The target was a DUF2190 family protein from Nocardiaceae.

Target sequence: MPNPTFGIGPVTHKVATAVNKFHVVKLGSTGIAPCGAADLPYGAVAQSGKPAATRSDNDLAHGLPSVLAVHTVGVLPLTKATTSAAFATGDVVYVAADGKVAKTGDTAIGIAVKASTATDTTVRTQLAGPFLPAPVTEES

Starting nanobody, numbered sequentially along the chain: QLQLVESGGGLVQAGGSMRLSCAASGTLNLLGMGWHRQAPGKQRELVAKIILDYPEYDDSVKGRFTISRDNTKNTVYLQMNSLKVEDTAVYYCAASTPYRPKELYWGQGTQVTVSS

Modelled complex:
């Protein structure tokens, strides 16, 4: 392992709002949801998921999982908000709308570990976790 | 509140070496740490930073300074070699969090004086 970050594996959480694979998530009291640009990120997912059905005539249908492993450390591809945005290795990867990421922003999710060209849909990102469950914007 | 404590400054002759240390205390998870310097009458400027595992250096110090980080202790080091009189400045430790990566937390600074 050339660059260990932390020995923490992913943590399983309920899905509160449907989330696509390789998207950044926030964590609320009922579970994870896609992280928007104004939200505090918690981590990212490698699989799509949706909330558990509460009641449905179609409860026999098998859908996406309602509990997902959430990565807070390590390297994960993350979906770009604008595919044509190019990243170089070492660029800060910012949270964008709907769980996607961008080359600019106000809140970082990690650092690009490989160039991502204008035709790649994702950027491989070393996550800046572990992220705290509580807001970290509390300052003096 | 995050606190940054620098150590290691002082007086050194040109051509000499010095190592600065900065320890971060507090509950915040850090995106990166680094060093800025401010010479008298000049604006504070970036010297070196390390974000996660990716170091970056100002061109004026490349090859002479080395930044490193002990992630288990949230401590950053700056090894300064081949010091020049132009390196004389107050050196400030800086840190950032992923939640506000553009807002830097600052140490009190430590004086480095390079005599000819």
């Amino acid at each position: 392992m050339p660059n260990p970050t932390f020995g923490i594996g992913p943590v399983t959480h309920k899905v509160a709002t449907a989330v696509n694979k390789f998207h950044v998530v926030k964590l609320g009291s009922t579970g994870i949801a896609p992280c928007g640009a104004a939200d505090l990120p918690y981590g990212a997912v490698a699989q799509s998921g949706k909330p558990a059905a509460t009641r449905s005539d179609n409860d026999l249908a098998h859908g996406l999982p309602s509990v997902l492993a959430v990565h807070t450390v390590g390297v994960l591809p993350l979906t770009k908000a604008t595919t044509s945005a190019a990243f170089a290795t070492g660029d800060v990867v910012y949270v964008a709308a709907d769980g996607k990421v961008a080359k600019t922003g106000d809140t970082a999710i990690g650092i690009a570990v490989k160039a991502s060209t204008a035709t790649d849909t994702t950027v491989r990102t070393q996550l800046a976790g572990p992220f705290l469950p509580a807001p970290v914007t509390e300052e003096s | 509140q995050l606190q940054l404590v620098e150590s290691g400054g002082g007086l050194v002759q040109a051509g000499g070496s010095m190592r600065l240390s900065c320890a971060a205390s507090g509950t915040l998870n850090l995106l990166g740490m680094g060093w800025h310097r401010q010479a008298p009458g000049k604006q504070r400027e970036l010297v070196a930073k390390i974000i996660l595992d990716y170091p970056e250096y100002d061109d004026s110090v490349k090859g002479r300074f080395t930044i490193s980080r002990d992630n288990t202790k949230n401590t950053v080091y700056l090894q300064m070699n081949s010091l020049k009189v132009e390196d004389t400045a107050v050196y400030y430790c800086a840190a950032s969090t992923p939640y506000r990566p553009k807002e830097l937390y600052w140490g009190q600074g430590t004086q480095v004086t390079v005599s000819s």

All structures and binding outcomes here were computed, not measured.

## Trial 1: Asn29 and Tyr54

The binder's Asn29 (CDR1) was mutated to Phe and Tyr54 (CDR2) to Gly. The starting design had no reliable pose, so their contacts were unknown. The variant looked like a worse binder in the prediction. It could not be placed reliably either, and was dropped.

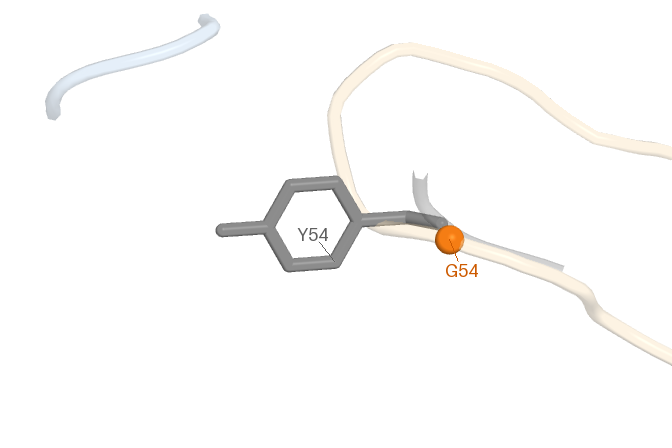
Tyr54 to Gly, with the old binder laid onto the new pose (old side chain gray, new residue orange) and no target residue near enough to appear in blue. Only one of the repeated predictions is pictured each time, with dashes for its possible hydrogen bonds; the text follows the consensus of the predictions, so the two can differ.

## Trial 2: Leu28, Tyr99 and Arg100

Bearing Leu28 to Ile in CDR1, with Tyr99 to Leu and Arg100 to Phe in CDR3, the binder was predicted to bind less strongly. No dependable pose emerged to explain why, and the starting design remained the parent.

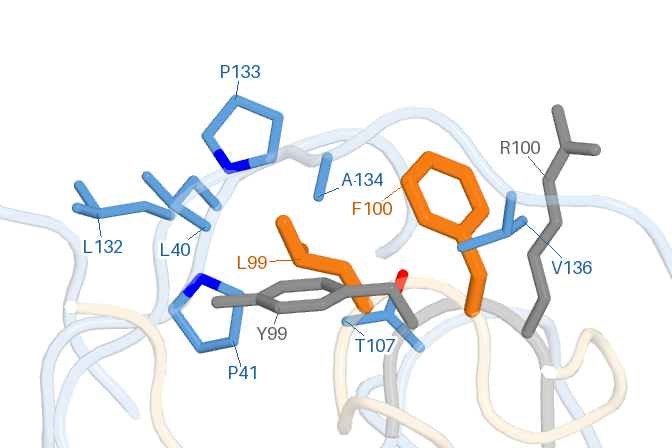
Tyr99 to Leu and Arg100 to Phe, with target residues including Leu40, Pro41, Thr107 and Leu132.

## Trial 3: Leu31, Tyr54 and Arg100

With Leu31 to Asn in CDR1, Tyr54 to Asp and Arg100 to Asn, modelled binding was looser than the parent's. The pose stayed uncertain, and none of the three was kept.

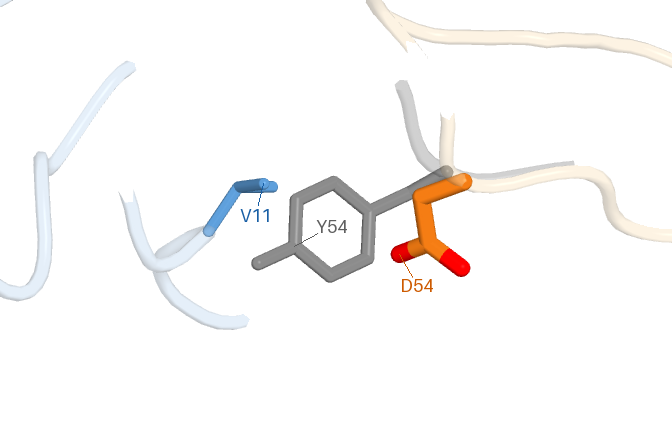
Tyr54 to Asp near target Val11, with the old binder laid onto the new pose.

## Trial 4: Leu52 and Pro101

The variant combining Leu52 to Ser in CDR2 and Pro101 to His in CDR3 was predicted to be a worse binder. Again there were no trustworthy contacts to interpret, and the parent stood.

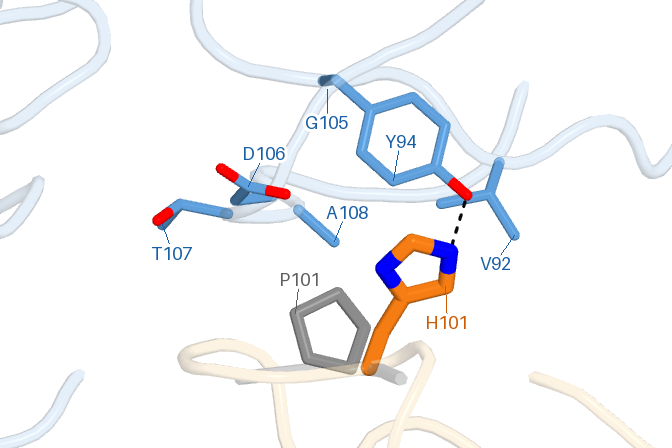
Pro101 to His, with target Val92, Tyr94 and Gly105 through Ala108.

## Trial 5: Leu28, Leu31 and Asp53

Bearing Leu28 to Ser, Leu31 to Phe and, in CDR2, Asp53 to Thr, the binder was expected to bind more strongly, and it became the parent.

A defined pose appeared, with Phe31 lying against target Val92, Ala108, Gly110 and Ala128. Such small residues can leave room for a flat, nonpolar ring. Ser28 and Thr53 made no consistent contact, so Phe31 was the likeliest contributor, although it was not tested alone.

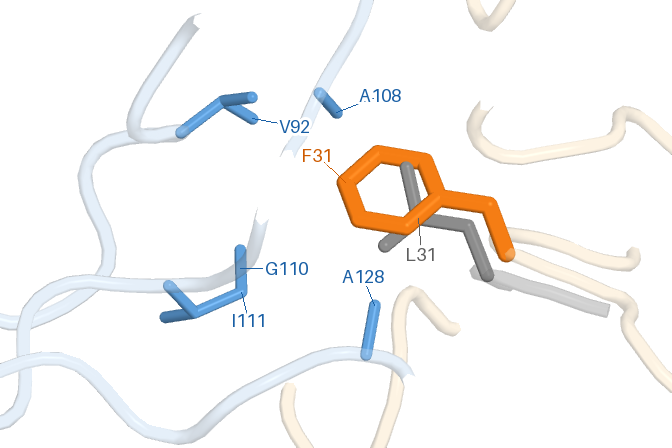
Leu31 to Phe, with target Val92, Ala108, Gly110, Ile111 and Ala128.

## Trial 6: Asn29

Asn29, which grazed the target loop from Ala128 through Phe131, was mutated to Trp. Predicted binding was much like the parent's. Trp29 rested on target Phe131, but binder Pro98 lost its packing there, so one contact may simply have replaced another. Asn29 stayed.

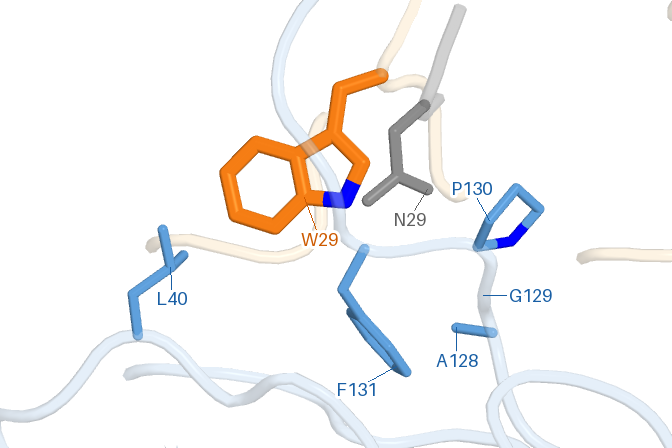
Asn29 to Trp, with target Leu40 and Ala128 through Phe131.

## Trial 7: Tyr54 and Tyr99

This trial paired Tyr54 to Ser with Tyr99 to Gln. Tyr54 had touched target Thr89, Gly90 and Ile111, while Tyr99 lay against Leu40 and Pro41 and hydrogen-bonded through its backbone to Thr107. The variant looked neither better nor worse in the prediction and was set aside.

Ser54 only brushed target Gly90 and Ile111, Gln99 retained Leu40, and binder Ile51 came off Ile111. A new hydrogen bond from binder Thr53 to target Gln126 may have offset the losses.

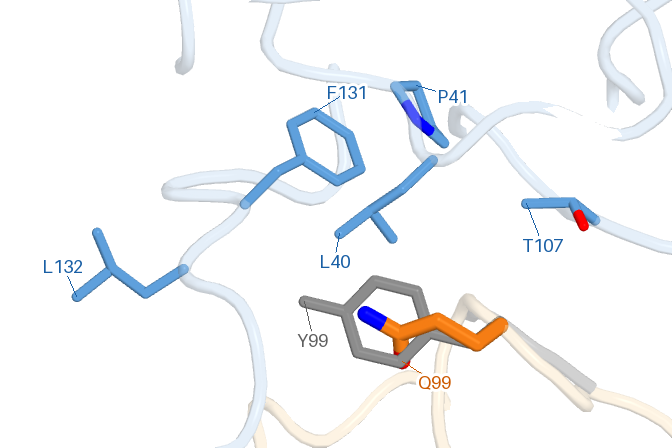
Tyr99 to Gln, with target Leu40, Pro41, Thr107, Phe131 and Leu132.

## Trial 8: Asn29 and Pro98

Asn29 to Leu came with Pro98 to Leu. Asn29 had only skimmed the target, whereas Pro98 touched its Phe131 and shared a backbone-to-backbone hydrogen bond with its Ala108. Bearing both mutations, the binder had about the same computed strength, and the parent was retained.

Leu29 reached target Leu40, and Leu98 kept the hydrogen bond while packing against Ala108 and Phe131. However, binder Pro101 left target Asp106, and binder Lys102 lost its bond to the Gly105 backbone, perhaps cancelling any gain.

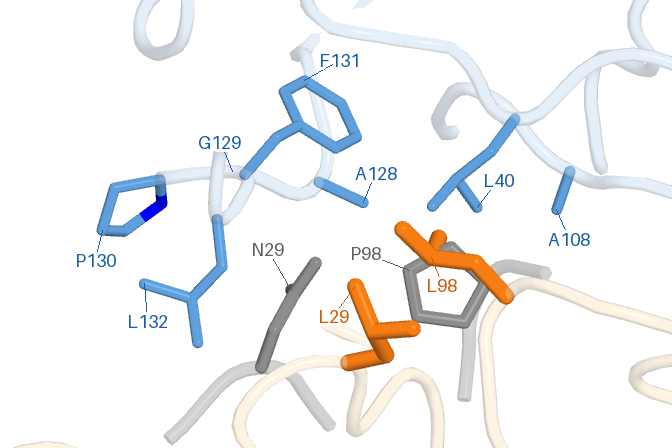
Pro98 to Leu and Asn29 to Leu, with target residues including Leu40, Ala108 and Phe131.

## Trial 9: Ile51

Ile51 in CDR2, which touched target Ile111, was mutated to Arg. Modelled binding was tighter, and this variant became the parent.

Arg51 covered both Val92 and Ile111 on the target, although binder Pro101 lost contact with Thr107. No salt bridge appeared, so the benefit probably came from the reach of arginine's long aliphatic stem.

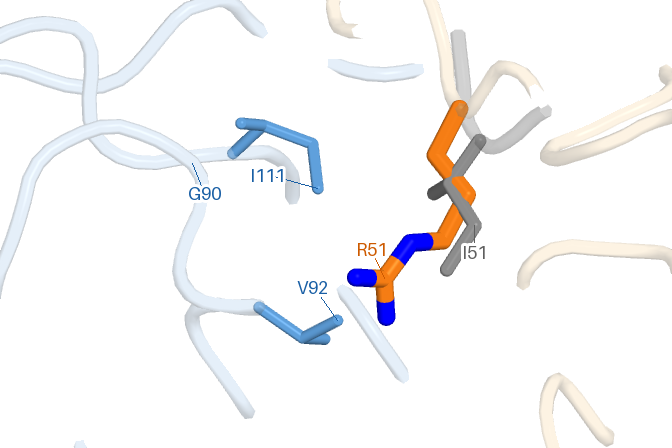
Ile51 to Arg, with target Gly90, Val92 and Ile111.

## Trial 10: Gly32

Gly32 in CDR1, which had no consistent target contact, was mutated to Ser. The variant was predicted to be neither a better nor a worse binder. Serine did not engage the target either, and the parent was unchanged.

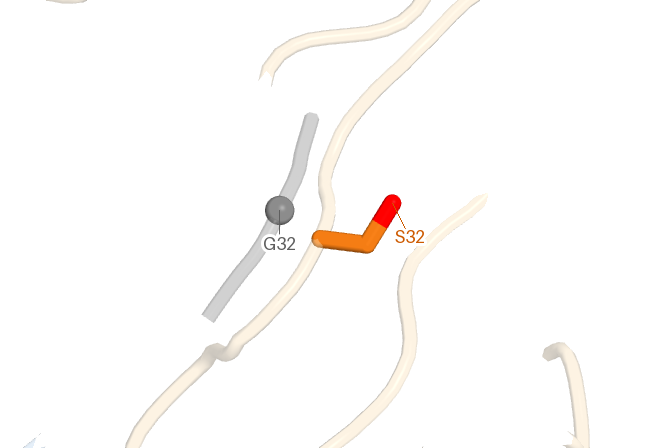
Gly32 to Ser, with no target residue close enough to draw.

## Trial 11: Leu52

Leu52, packed against target Gly110, Ile111, Gln126 and Ala128, was mutated to Val. With this substitution, the binder was expected to bind less strongly. Val52 held only Ile111, and binder Lys102 came away from target Tyr94. Valine was probably too short to span the patch, and leucine stayed.

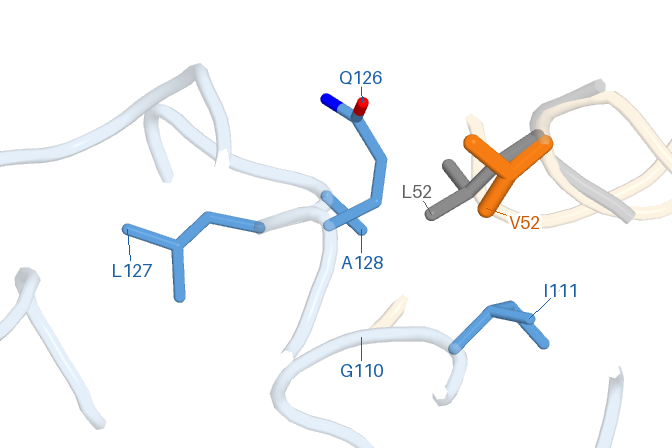
Leu52 to Val, with target Gly110, Ile111 and Gln126 through Ala128.

## Trial 12: Gly32 and Glu56

Gly32 to Ser was combined with Glu56 to Ile in CDR2. Neither old residue had steadily touched the target. Predicted binding was far tighter, and both mutations were carried forward.

Neither new residue made steady contact, but elsewhere binder Arg51 gained a hydrogen bond to the target's Gly90 backbone, and Thr53 packed against target Gln126. Binder Tyr54 lost target Ile111 and Val113. Since Ser32 alone had been neutral, Ile56 appeared necessary, by itself or together with Ser32. It may have changed how CDR2 sat, but direct contacts did not explain the gain.

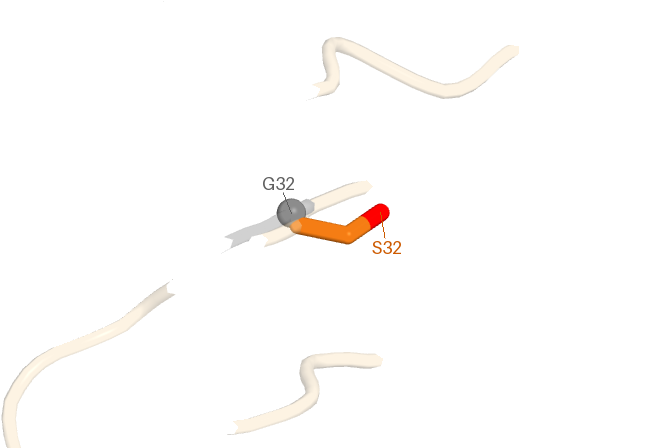
Gly32 to Ser, without any target residue near enough to show.

## Trial 13: Phe31 and Leu52

Phe31 to Val was paired with Leu52 to Tyr. Both old residues touched target Gly110, Ile111 and Ala128, with Phe31 also on Val92 and Ala108, and Leu52 on Gln126. The variant looked like a far worse binder in the prediction and was dropped.

It had no reliable pose. Shrinking one side chain while enlarging its neighbour on the patch plausibly spoiled the fit, though their effects could not be separated.

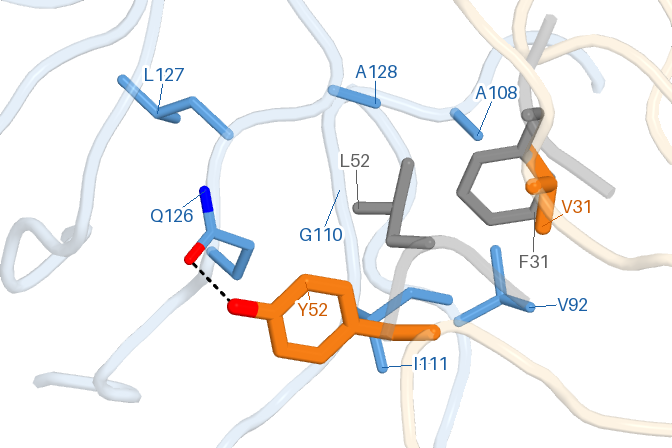
Phe31 to Val and Leu52 to Tyr, with target residues including Val92, Gly110, Ile111 and Ala128.

## Trial 14: Pro98, Tyr99 and Arg100

The mutations were Pro98 to Gly, Tyr99 to Trp and Arg100 to Asn. Pro98 had bonded to the target's Ala108 backbone and touched Ala108, Ala128 and Phe131. Tyr99 had packed against target Leu40 and Phe131, with hydrogen bonds to Thr107 and the Phe131 backbone. Arg100 had only grazed target Asp106.

Bearing all three, the binder was predicted to bind far less strongly, and the parent stood. The pose became uncertain. Glycine may have loosened CDR3, or tryptophan crowded it, but no single mutation could be blamed.

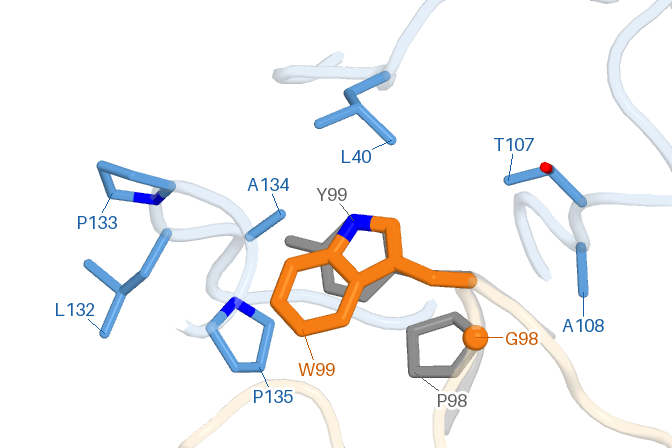
Tyr99 to Trp and Pro98 to Gly, with target residues including Leu40, Thr107 and Ala108.

## Trial 15: Arg51, Tyr54 and Leu104

This trial combined Arg51 to Ile, Tyr54 to Leu and, in CDR3, Leu104 to Asp. Arg51 had bonded to target Gly90 and covered Val92 and Ile111, Tyr54 had rested on Thr89 and Gly90, and Leu104 had no steady contact. Computed binding was far looser, so the variant was discarded.

Ile51 merely brushed target Ile111, Leu54 kept only Gly90, and Asp104 stayed unengaged. Binder Thr53 also lost its packing on Gln126. The thinner CDR2 interface agreed with trial 9, though any of the three mutations could have contributed.

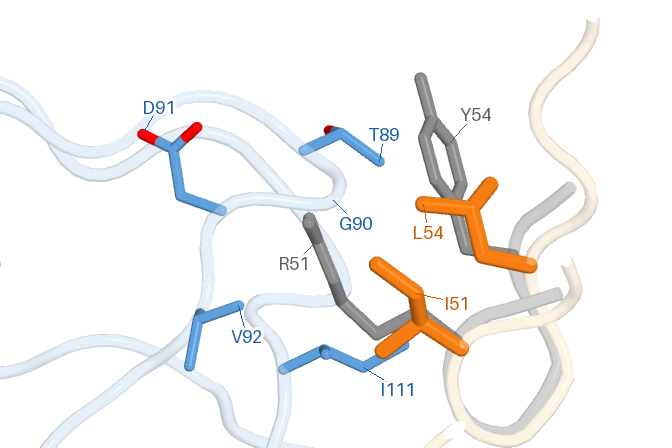
Tyr54 to Leu and Arg51 to Ile, with target Thr89 through Val92 and Ile111.

## Trial 16: Phe31

Phe31, seated on target Val92, Ala108, Gly110, Ile111 and Ala128, was mutated to Tyr. The variant was predicted to be a far worse binder and was not kept. One added hydroxyl left it without a dependable pose, suggesting that this nonpolar site lacked either the room or a hydrogen-bond partner for it.

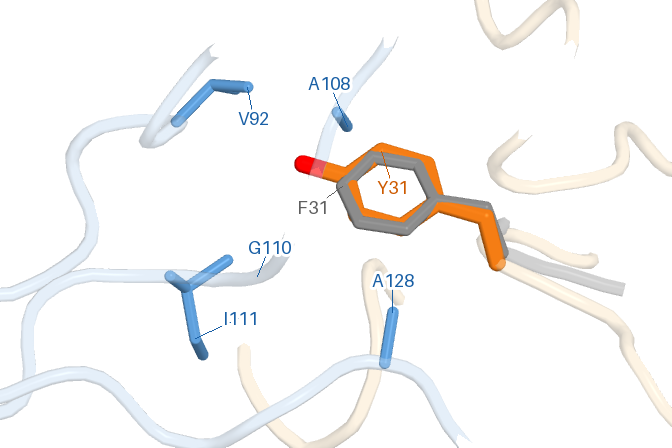
Phe31 to Tyr, with target Val92, Ala108, Gly110, Ile111 and Ala128.

## What the predictions favored

The best design came from trial 12 and was predicted to bind far better than the start, with a confidently modelled interface. It carried Leu28 to Ser, Leu31 to Phe, Gly32 to Ser, Ile51 to Arg, Asp53 to Thr and Glu56 to Ile.

Final sequence: QLQLVESGGGLVQAGGSMRLSCAASGTSNLFSMGWHRQAPGKQRELVAKIRLTYPIYDDSVKGRFTISRDNTKNTVYLQMNSLKVEDTAVYYCAASTPYRPKELYWGQGTQVTVSS

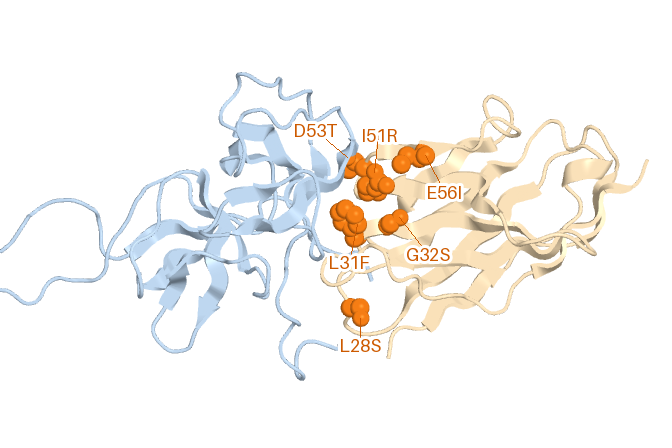
The whole final complex, with the target pale blue, the binder pale orange and side chains that differ from the start as orange spheres.

The predictions favored a nonpolar core, with binder Phe31 and Leu52 sharing the target patch around Gly110, Ile111 and Ala128. Beside it, they favored the long Arg51, which crossed target Val92 and Ile111 and bonded to the Gly90 backbone. Ile56 with Ser32 was also preferred, despite making no steady contact.

CDR3 supplied the other main contacts: Pro98 on target Ala108 and Phe131, Tyr99 on Leu40, Thr107 and Phe131, Pro101 on Ala108, and Lys102 on Tyr94 and Gly105. Binder Asn29 added hydrogen bonds to the target backbone at Ala128 and Pro130, Thr53 bonded to Gln126, and Tyr54 covered Thr89 and Gly90. Binder positions 29, 54, 98 and 99 tolerated some substitutions in an earlier parent, without gain.

The clearest changes to avoid were adding a hydroxyl to Phe31 and shortening Leu52 to Val. The predictions also strongly disfavored three combinations: Val31 with Tyr52, Gly98 with Trp99 and Asn100, and Ile51 with Leu54 and Asp104.